# Reshaping a nanobody against a 2Fe-2S ferredoxin-type domain

The target is a 2Fe-2S ferredoxin-type domain-containing protein, or one domain of it: MPKVVILKDGLRHEGEVRPNTNLVVRAGIKQFPFPHLRYSCGMGKCATCTCKVHQGAEHLAEPNWKEKKQLGERLEQGYRLACQLWINHDIEISQDDATAS

The starting binder is a nanobody of 123 residues: QVQLVESGGGLVQAGGSLRLSCAASGRSSSPYSMAWFRQAPGKEREFVAAVRRSGNTEYADSVKGRFTISRDNAKNTVFLQMNSLKPEDTAVYYCAASLYYIREYREEKYDYWGQGTQVTVSS

Residues are numbered sequentially along each chain, without an antibody numbering scheme. All structures and binding effects here are computed, and only experiments could confirm them.

The site runs roughly from target Lys52 to Gly78, across short helices, strands and loops. It offers the acidic side chains of Glu58, Glu62 and Glu76, a nonpolar patch at Pro63 and Leu75, and a positive charge at Lys68.

The starting nanobody uses all three of its binding loops. In CDR1, Ser30 rests against target Glu58 and Tyr32 against target Glu62. In CDR2, Arg52 forms a salt bridge with target Glu62, and Arg53 lies against target Glu58. In CDR3, Tyr100 hydrogen-bonds to the backbone of target Val53, Tyr101 covers the nonpolar patch, and Arg103 and Lys109 engage target Glu76.

Each candidate is made from the best design so far, called the reference, and compared with it. Mutations always refer to the binder.

## 1. Glu104Tyr

As far as predicted binding goes, Glu104Tyr is detrimental. Glu104, in CDR3, has no stable contact with the target, and with tyrosine there the binder cannot be placed reliably. The swap trades a negative charge for an aromatic ring, but no lost contact explains the result. The starting design remains the reference.

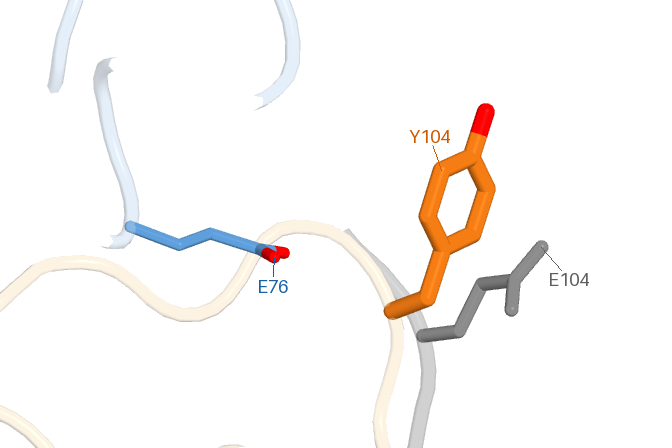
Glu104Tyr near target Glu76, with the old side chain in gray, the new one in orange and the target residue in blue. In every panel, a dashed line is a polar contact in that particular model; only those that persist from model to model count as bonds in the text.

## 2. Arg53Lys

Introduced into the reference, Arg53Lys produces a loss in computed binding. Arg53 in CDR2 leans on target Glu58, whereas the lysine variant has no dependable binding geometry. Lysine keeps the charge but lacks arginine's flat guanidinium group, which suggests that positive charge alone is not enough here. The mutation is dropped.

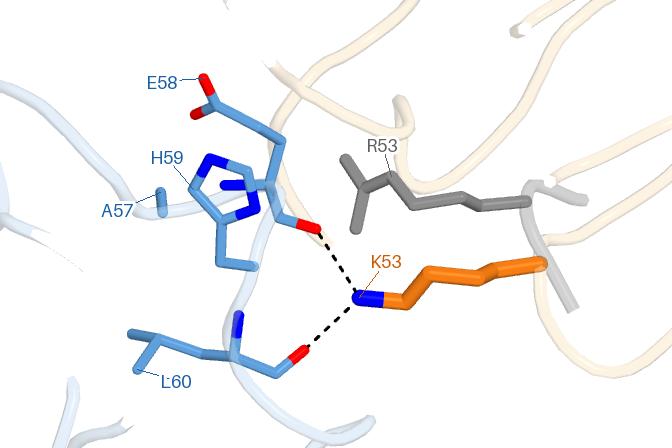
Arg53Lys beside target Ala57, Glu58, His59 and Leu60.

## 3. Tyr100Met/Tyr101Val/Ile102Leu

This candidate carries Tyr100Met/Tyr101Val/Ile102Leu and is predicted to bind more loosely than the reference. Before the change, Tyr100 bonds to the target's Val53 backbone and touches its Ala57, Gln77 and Gly78. Tyr101 covers target Pro63, Lys68 and Leu75, while Ile102 only grazes target Glu76.

The variant's placement is uncertain. Removing both aromatic rings from this stretch of CDR3 is a plausible cause, though the three effects cannot be separated. The set is discarded.

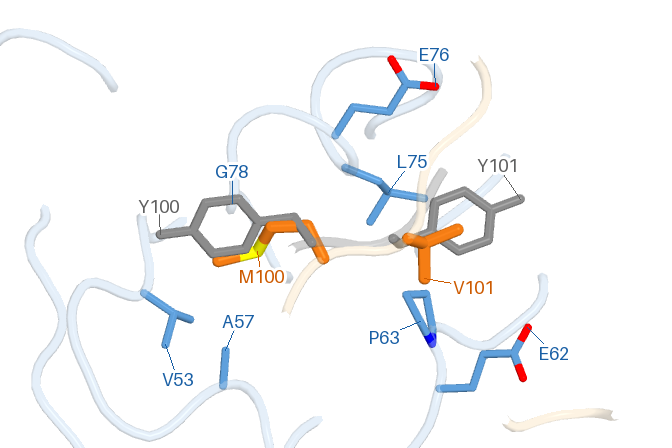
Tyr100Met and Tyr101Val with target Val53, Ala57, Glu62, Pro63, Leu75, Glu76 and Gly78.

## 4. Arg53Tyr/Asp111Lys

Introducing Arg53Tyr/Asp111Lys increases the binder's predicted affinity. Tyr53 keeps arginine's contact with target Glu58 and extends to His59. Position 111, in CDR3, makes no lasting contact as either aspartate or lysine.

Other residues adjust. Binder Ser30 gains a backbone hydrogen bond to target Glu58, and binder Tyr32 moves from target Glu62 to Ala57 and Glu58. Binder Tyr100 loses its bond to target Val53 and its contact with Ala57. A flat ring may suit position 53, and the charge reversal at 111 may suit an acidic site, but neither is tested alone. Both enter the new reference.

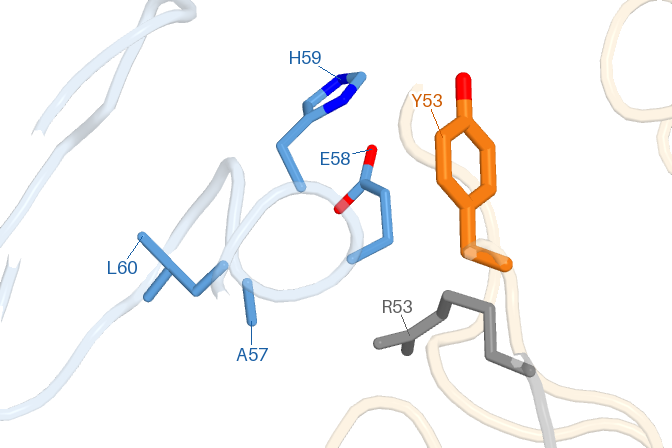
Arg53Tyr beside target Ala57, Glu58, His59 and Leu60.

## 5. Leu99Met

For modelled binding, Leu99Met is about neutral. Leucine and methionine at this CDR3 position both just brush target Ala57, so one nonpolar side chain replaces another of similar size with little changing at the interface. The reference keeps Leu99.

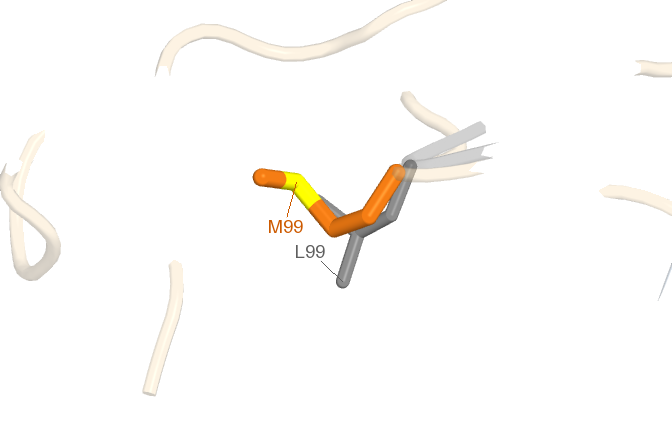
Leu99Met, with no target residue close enough to be drawn.

## 6. Ser29Thr/Tyr53Asp/Leu99Arg

Added to the reference, Ser29Thr/Tyr53Asp/Leu99Arg produces a large loss in predicted binding. Ser29 in CDR1 and Leu99 only skim target Glu58 and Ala57, respectively, while Tyr53 lies against target Glu58 and His59. The variant has no trustworthy pose.

Aspartate at 53 would remove the ring and bring a negative charge near target Glu58. Repulsion is a reasonable guess, although the other mutations may contribute. None is kept.

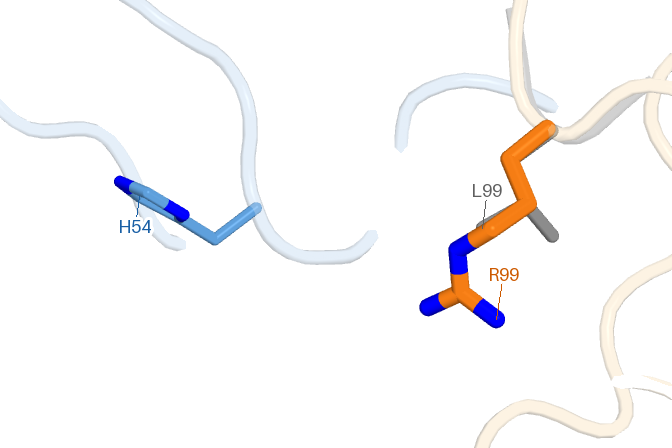
Leu99Arg near target His54, with the variant laid onto the earlier design's pose.

## 7. Tyr101Trp

The mutation under test is Tyr101Trp, and the result is a tighter predicted binder. In the current reference, Tyr101 contacts target Glu62, Pro63 and Leu75. Tryptophan retains these and also reaches target Lys68 and Glu76.

Its larger ring system probably covers the nonpolar patch more fully, along with the carbon stems of the surrounding charged side chains. As the only mutation, Trp101 earns the credit, and it joins the reference.

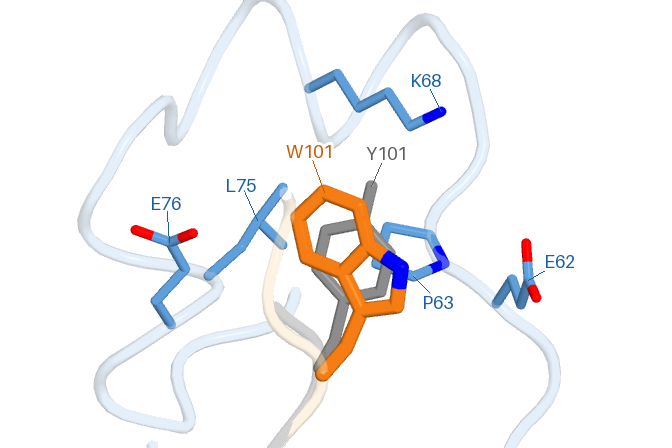
Tyr101Trp among target Glu62, Pro63, Lys68, Leu75 and Glu76.

## 8. Ile102Tyr

Introducing Ile102Tyr sharply decreases computed affinity. Both side chains sit against target Glu76, so the contacts do not explain the drop. A long, rigid ring may be hard to accommodate at this point in CDR3. Ile102 stays.

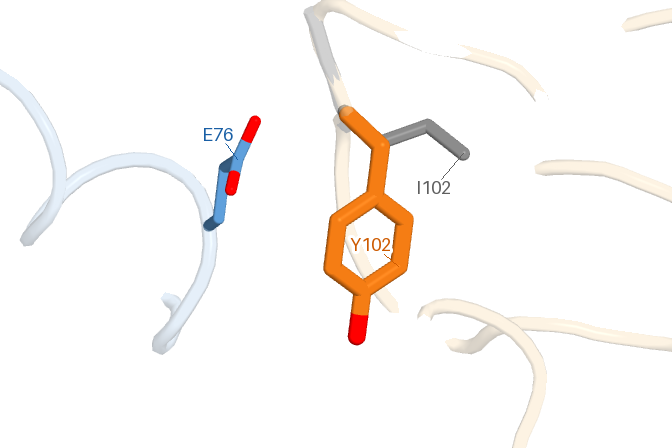
Ile102Tyr next to target Glu76.

## 9. Leu99Met

On the reference that now carries Trp101, Leu99Met is essentially neutral for predicted binding. Either residue makes only glancing contact with target Ala57. A hydrogen bond appears between binder Asn56 and target Glu62 without a clear overall benefit, and the reference is unchanged.

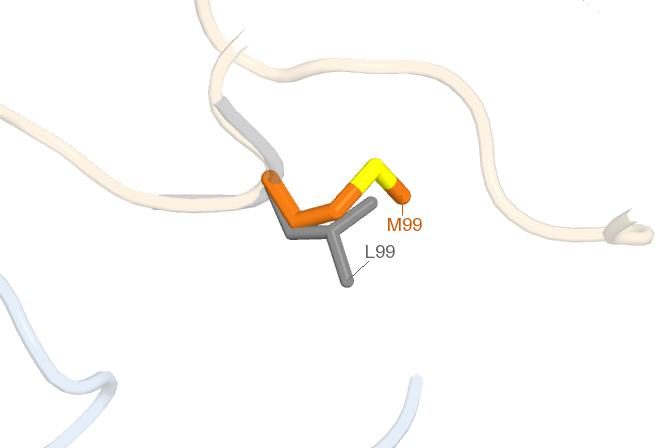
Leu99Met, with no target residue within drawing distance.

## 10. Arg27Lys/Arg52Leu

Placed in the reference, Arg27Lys/Arg52Leu produces a large loss in modelled binding. Arg27 in CDR1 hydrogen-bonds to the backbone of target His54, whereas lysine finds no steady partner. Arg52 forms the salt bridge with target Glu62, which uncharged leucine scarcely reaches. Binder Trp101 also loses contact with target Glu76.

Both arginines look like useful polar anchors, but their shares of the loss are unknown. The reference retains both.

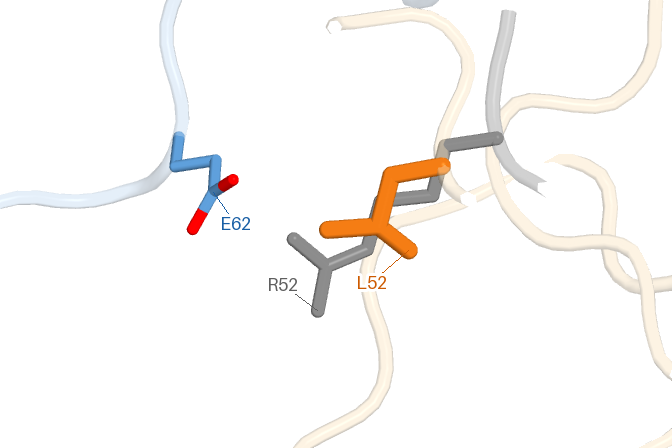
Arg52Leu beside target Glu62.

## 11. Leu99Thr/Trp101Tyr

With Leu99Thr/Trp101Tyr, the nanobody is expected to bind far more loosely than the reference. Threonine at 99 grazes target Ala57 much as leucine does. Tyrosine at 101 keeps target Glu62, Pro63 and Leu75 but gives up Lys68 and Glu76, and binder Ile102 also slips off target Glu76.

This agrees with the preference for tryptophan in candidate 7, although Thr99 may add to the damage. The pair is rejected.

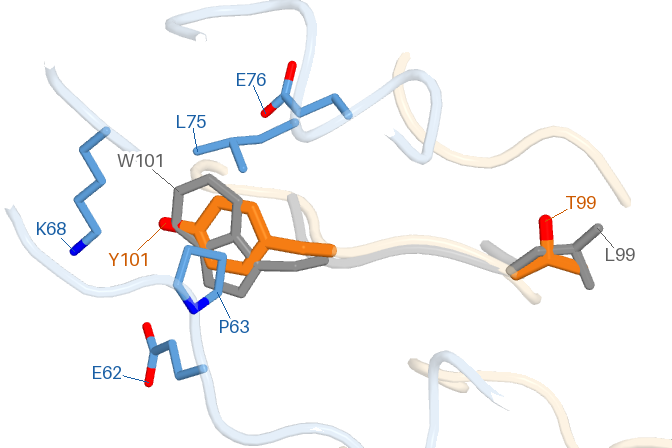
Trp101Tyr and Leu99Thr with target Glu62, Pro63, Lys68, Leu75 and Glu76.

## 12. Ser30Thr/Arg103Lys

Introducing Ser30Thr/Arg103Lys lowers predicted affinity. Thr30 still touches target Glu58 but lacks the backbone hydrogen bond that serine makes to it. Lys103 preserves arginine's bond to target Glu76, which comes from the binder's main chain.

The visible loss is in CDR1, where threonine's extra methyl group may shift the backbone, but an effect of Lys103 cannot be excluded. Neither is carried forward.

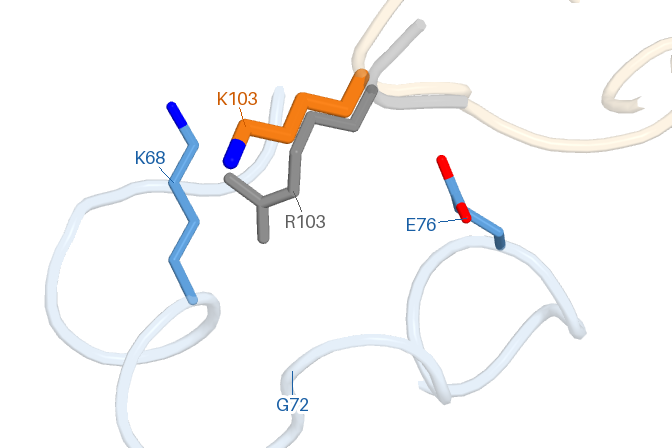
Arg103Lys near target Lys68, Gly72 and Glu76.

## 13. Ile102Leu/Glu104Tyr/Tyr110Phe

In terms of computed binding, Ile102Leu/Glu104Tyr/Tyr110Phe is beneficial. These CDR3 positions keep their roles: 102 rests on target Glu76, 104 only skims it, and 110 has no persistent target contact. Elsewhere, binder Tyr100 regains its hydrogen bond to the target's Val53 backbone, while binder Trp101 loses contact with target Glu76.

The direct contacts explain little, so the loop may be settling differently. Glu104Tyr alone is unfavorable in candidate 1, and either its effect depends on context or its companions outweigh it. All three enter the reference.

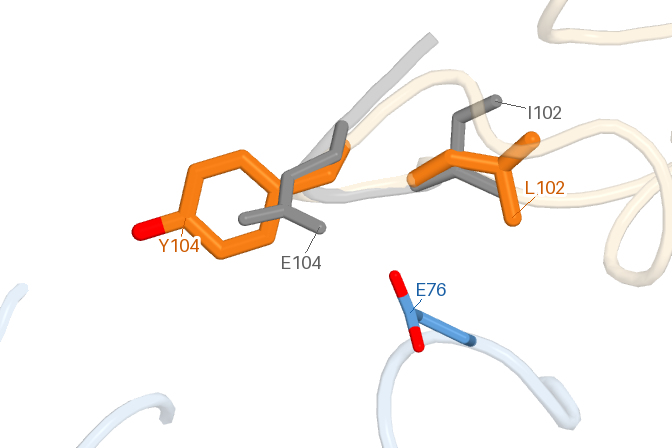
Ile102Leu and Glu104Tyr near target Glu76.

## 14. Ser28Lys/Leu102Glu/Tyr104Ser

Built into the reference, Ser28Lys/Leu102Glu/Tyr104Ser produces a loss in expected binding. Beforehand, Ser28 in CDR1 lightly touches target Gln55, Leu102 lies against target Glu76, and Tyr104 grazes that same glutamate. Afterward the binder adopts a different pose, and none of the new residues holds a contact.

Glu102 might be repelled by target Glu76, but the combined changes leave the cause open. The reference stands.

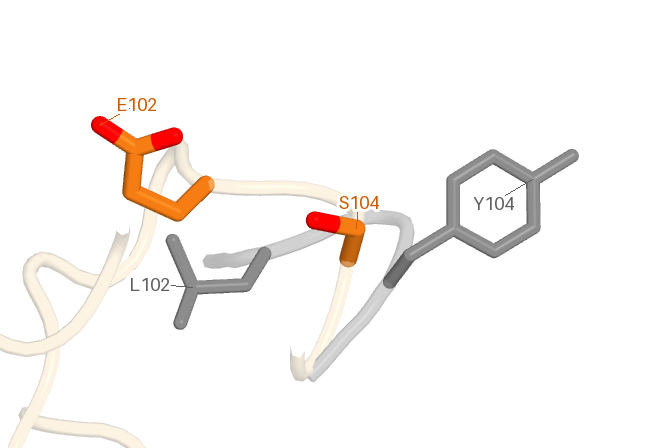
Leu102Glu and Tyr104Ser, with the old binder laid onto the new pose and no target residue close enough to be drawn.

## 15. Leu99Met

Leu99Met is evaluated in the updated CDR3, and the candidate is predicted to bind about as tightly as the reference. Contact with target Ala57 remains marginal. Binder Ser29 and Tyr32 gain hydrogen bonds to the backbones of target Gly56 and Leu60, respectively, and binder Trp101 again meets target Glu76. Extra contacts in a model need not mean a better design, and Leu99 stays.

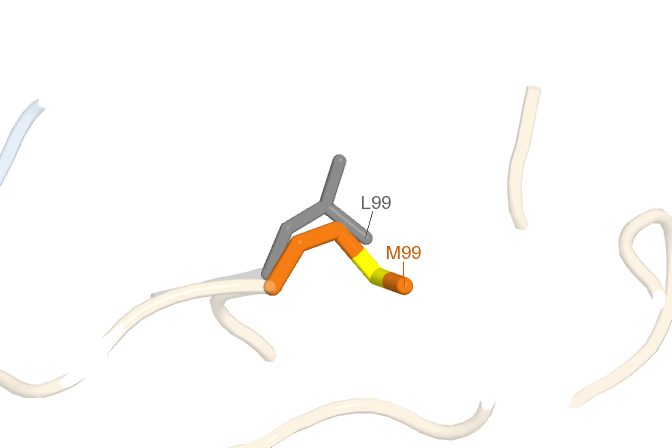
Leu99Met, with no target residue near enough to appear.

## 16. Arg103Tyr

Introducing Arg103Tyr increases modelled affinity. Arg103 bonds through its backbone to target Glu76, but its positive side chain lies close to target Lys68, which is also positive. Tyrosine keeps that bond, settles against target Lys68, Gly72, Leu75 and Glu76, and hydrogen-bonds to the Gly72 backbone. Binder Tyr32 also gains a bond to the backbone of target Leu60.

The gain probably combines relief of repulsion with a better fit, neither of which the lysine in candidate 12 would be expected to offer. Tyr103 is kept.

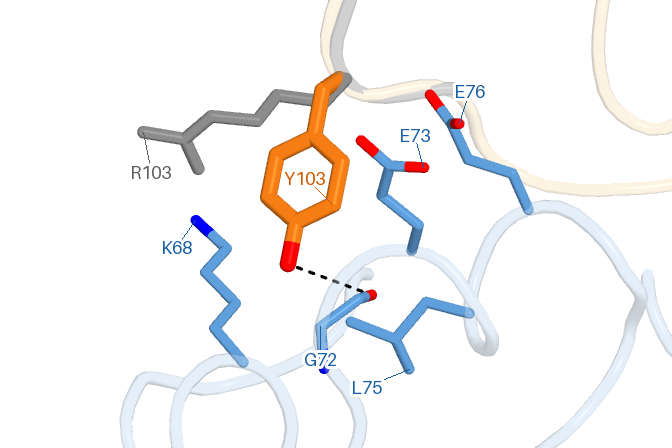
Arg103Tyr among target Lys68, Gly72, Glu73, Leu75 and Glu76.

## The final design

Candidate 16 is the best design overall: QVQLVESGGGLVQAGGSLRLSCAASGRSSSPYSMAWFRQAPGKEREFVAAVRYSGNTEYADSVKGRFTISRDNAKNTVFLQMNSLKPEDTAVYYCAASLYWLYYYREEKFKYWGQGTQVTVSS

It carries Arg53Tyr/Tyr101Trp/Ile102Leu/Arg103Tyr/Glu104Tyr/Tyr110Phe/Asp111Lys. Its predicted binding is far better than that of the starting nanobody, and its interface is modelled with confidence.

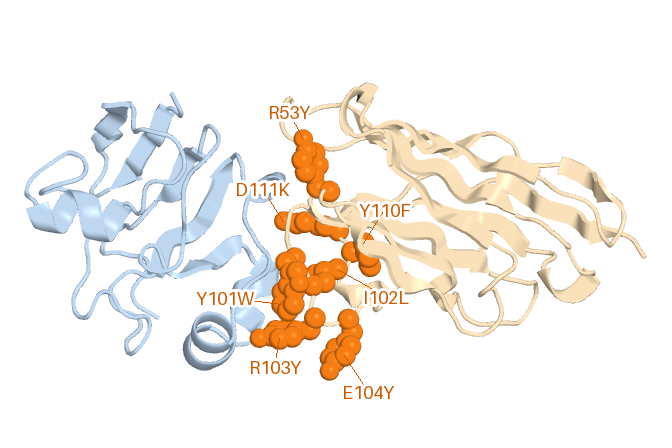
The whole final complex, with the target in pale blue, the binder in pale orange and the side chains that differ from the start as orange spheres.

## What this target wants from a binder

The predictions favor an aromatic CDR3 surface. The clearest evidence is for tryptophan at 101, over target Pro63 and Leu75, and tyrosine at 103, beside target Lys68 and Gly72. Binder Tyr100 adds a ring and a hydrogen bond to the target's Val53 backbone. Position 102 fares best with a medium aliphatic side chain, leucine or isoleucine.

Around this core, the favored designs keep salt bridges from binder Arg52 to target Glu62 and from binder Lys109 to target Glu76, although Lys109 is never varied. Tyrosine at 53 covers target Glu58 and His59, while binder Arg27, Ser30 and Tyr32 supply hydrogen bonds. Position 99 accepts leucine or methionine. Binder Tyr104, Phe110 and Lys111 make little or no contact and arrive in groups, so their individual value is unproven.

The predictions argue against tyrosine at 102 and a positive side chain at 103. With less certainty, because the mutations come in combination, they also disfavor acidic residues at 53 or 102, removing the rings at 100 and 101, and giving up the arginines at 27 and 52.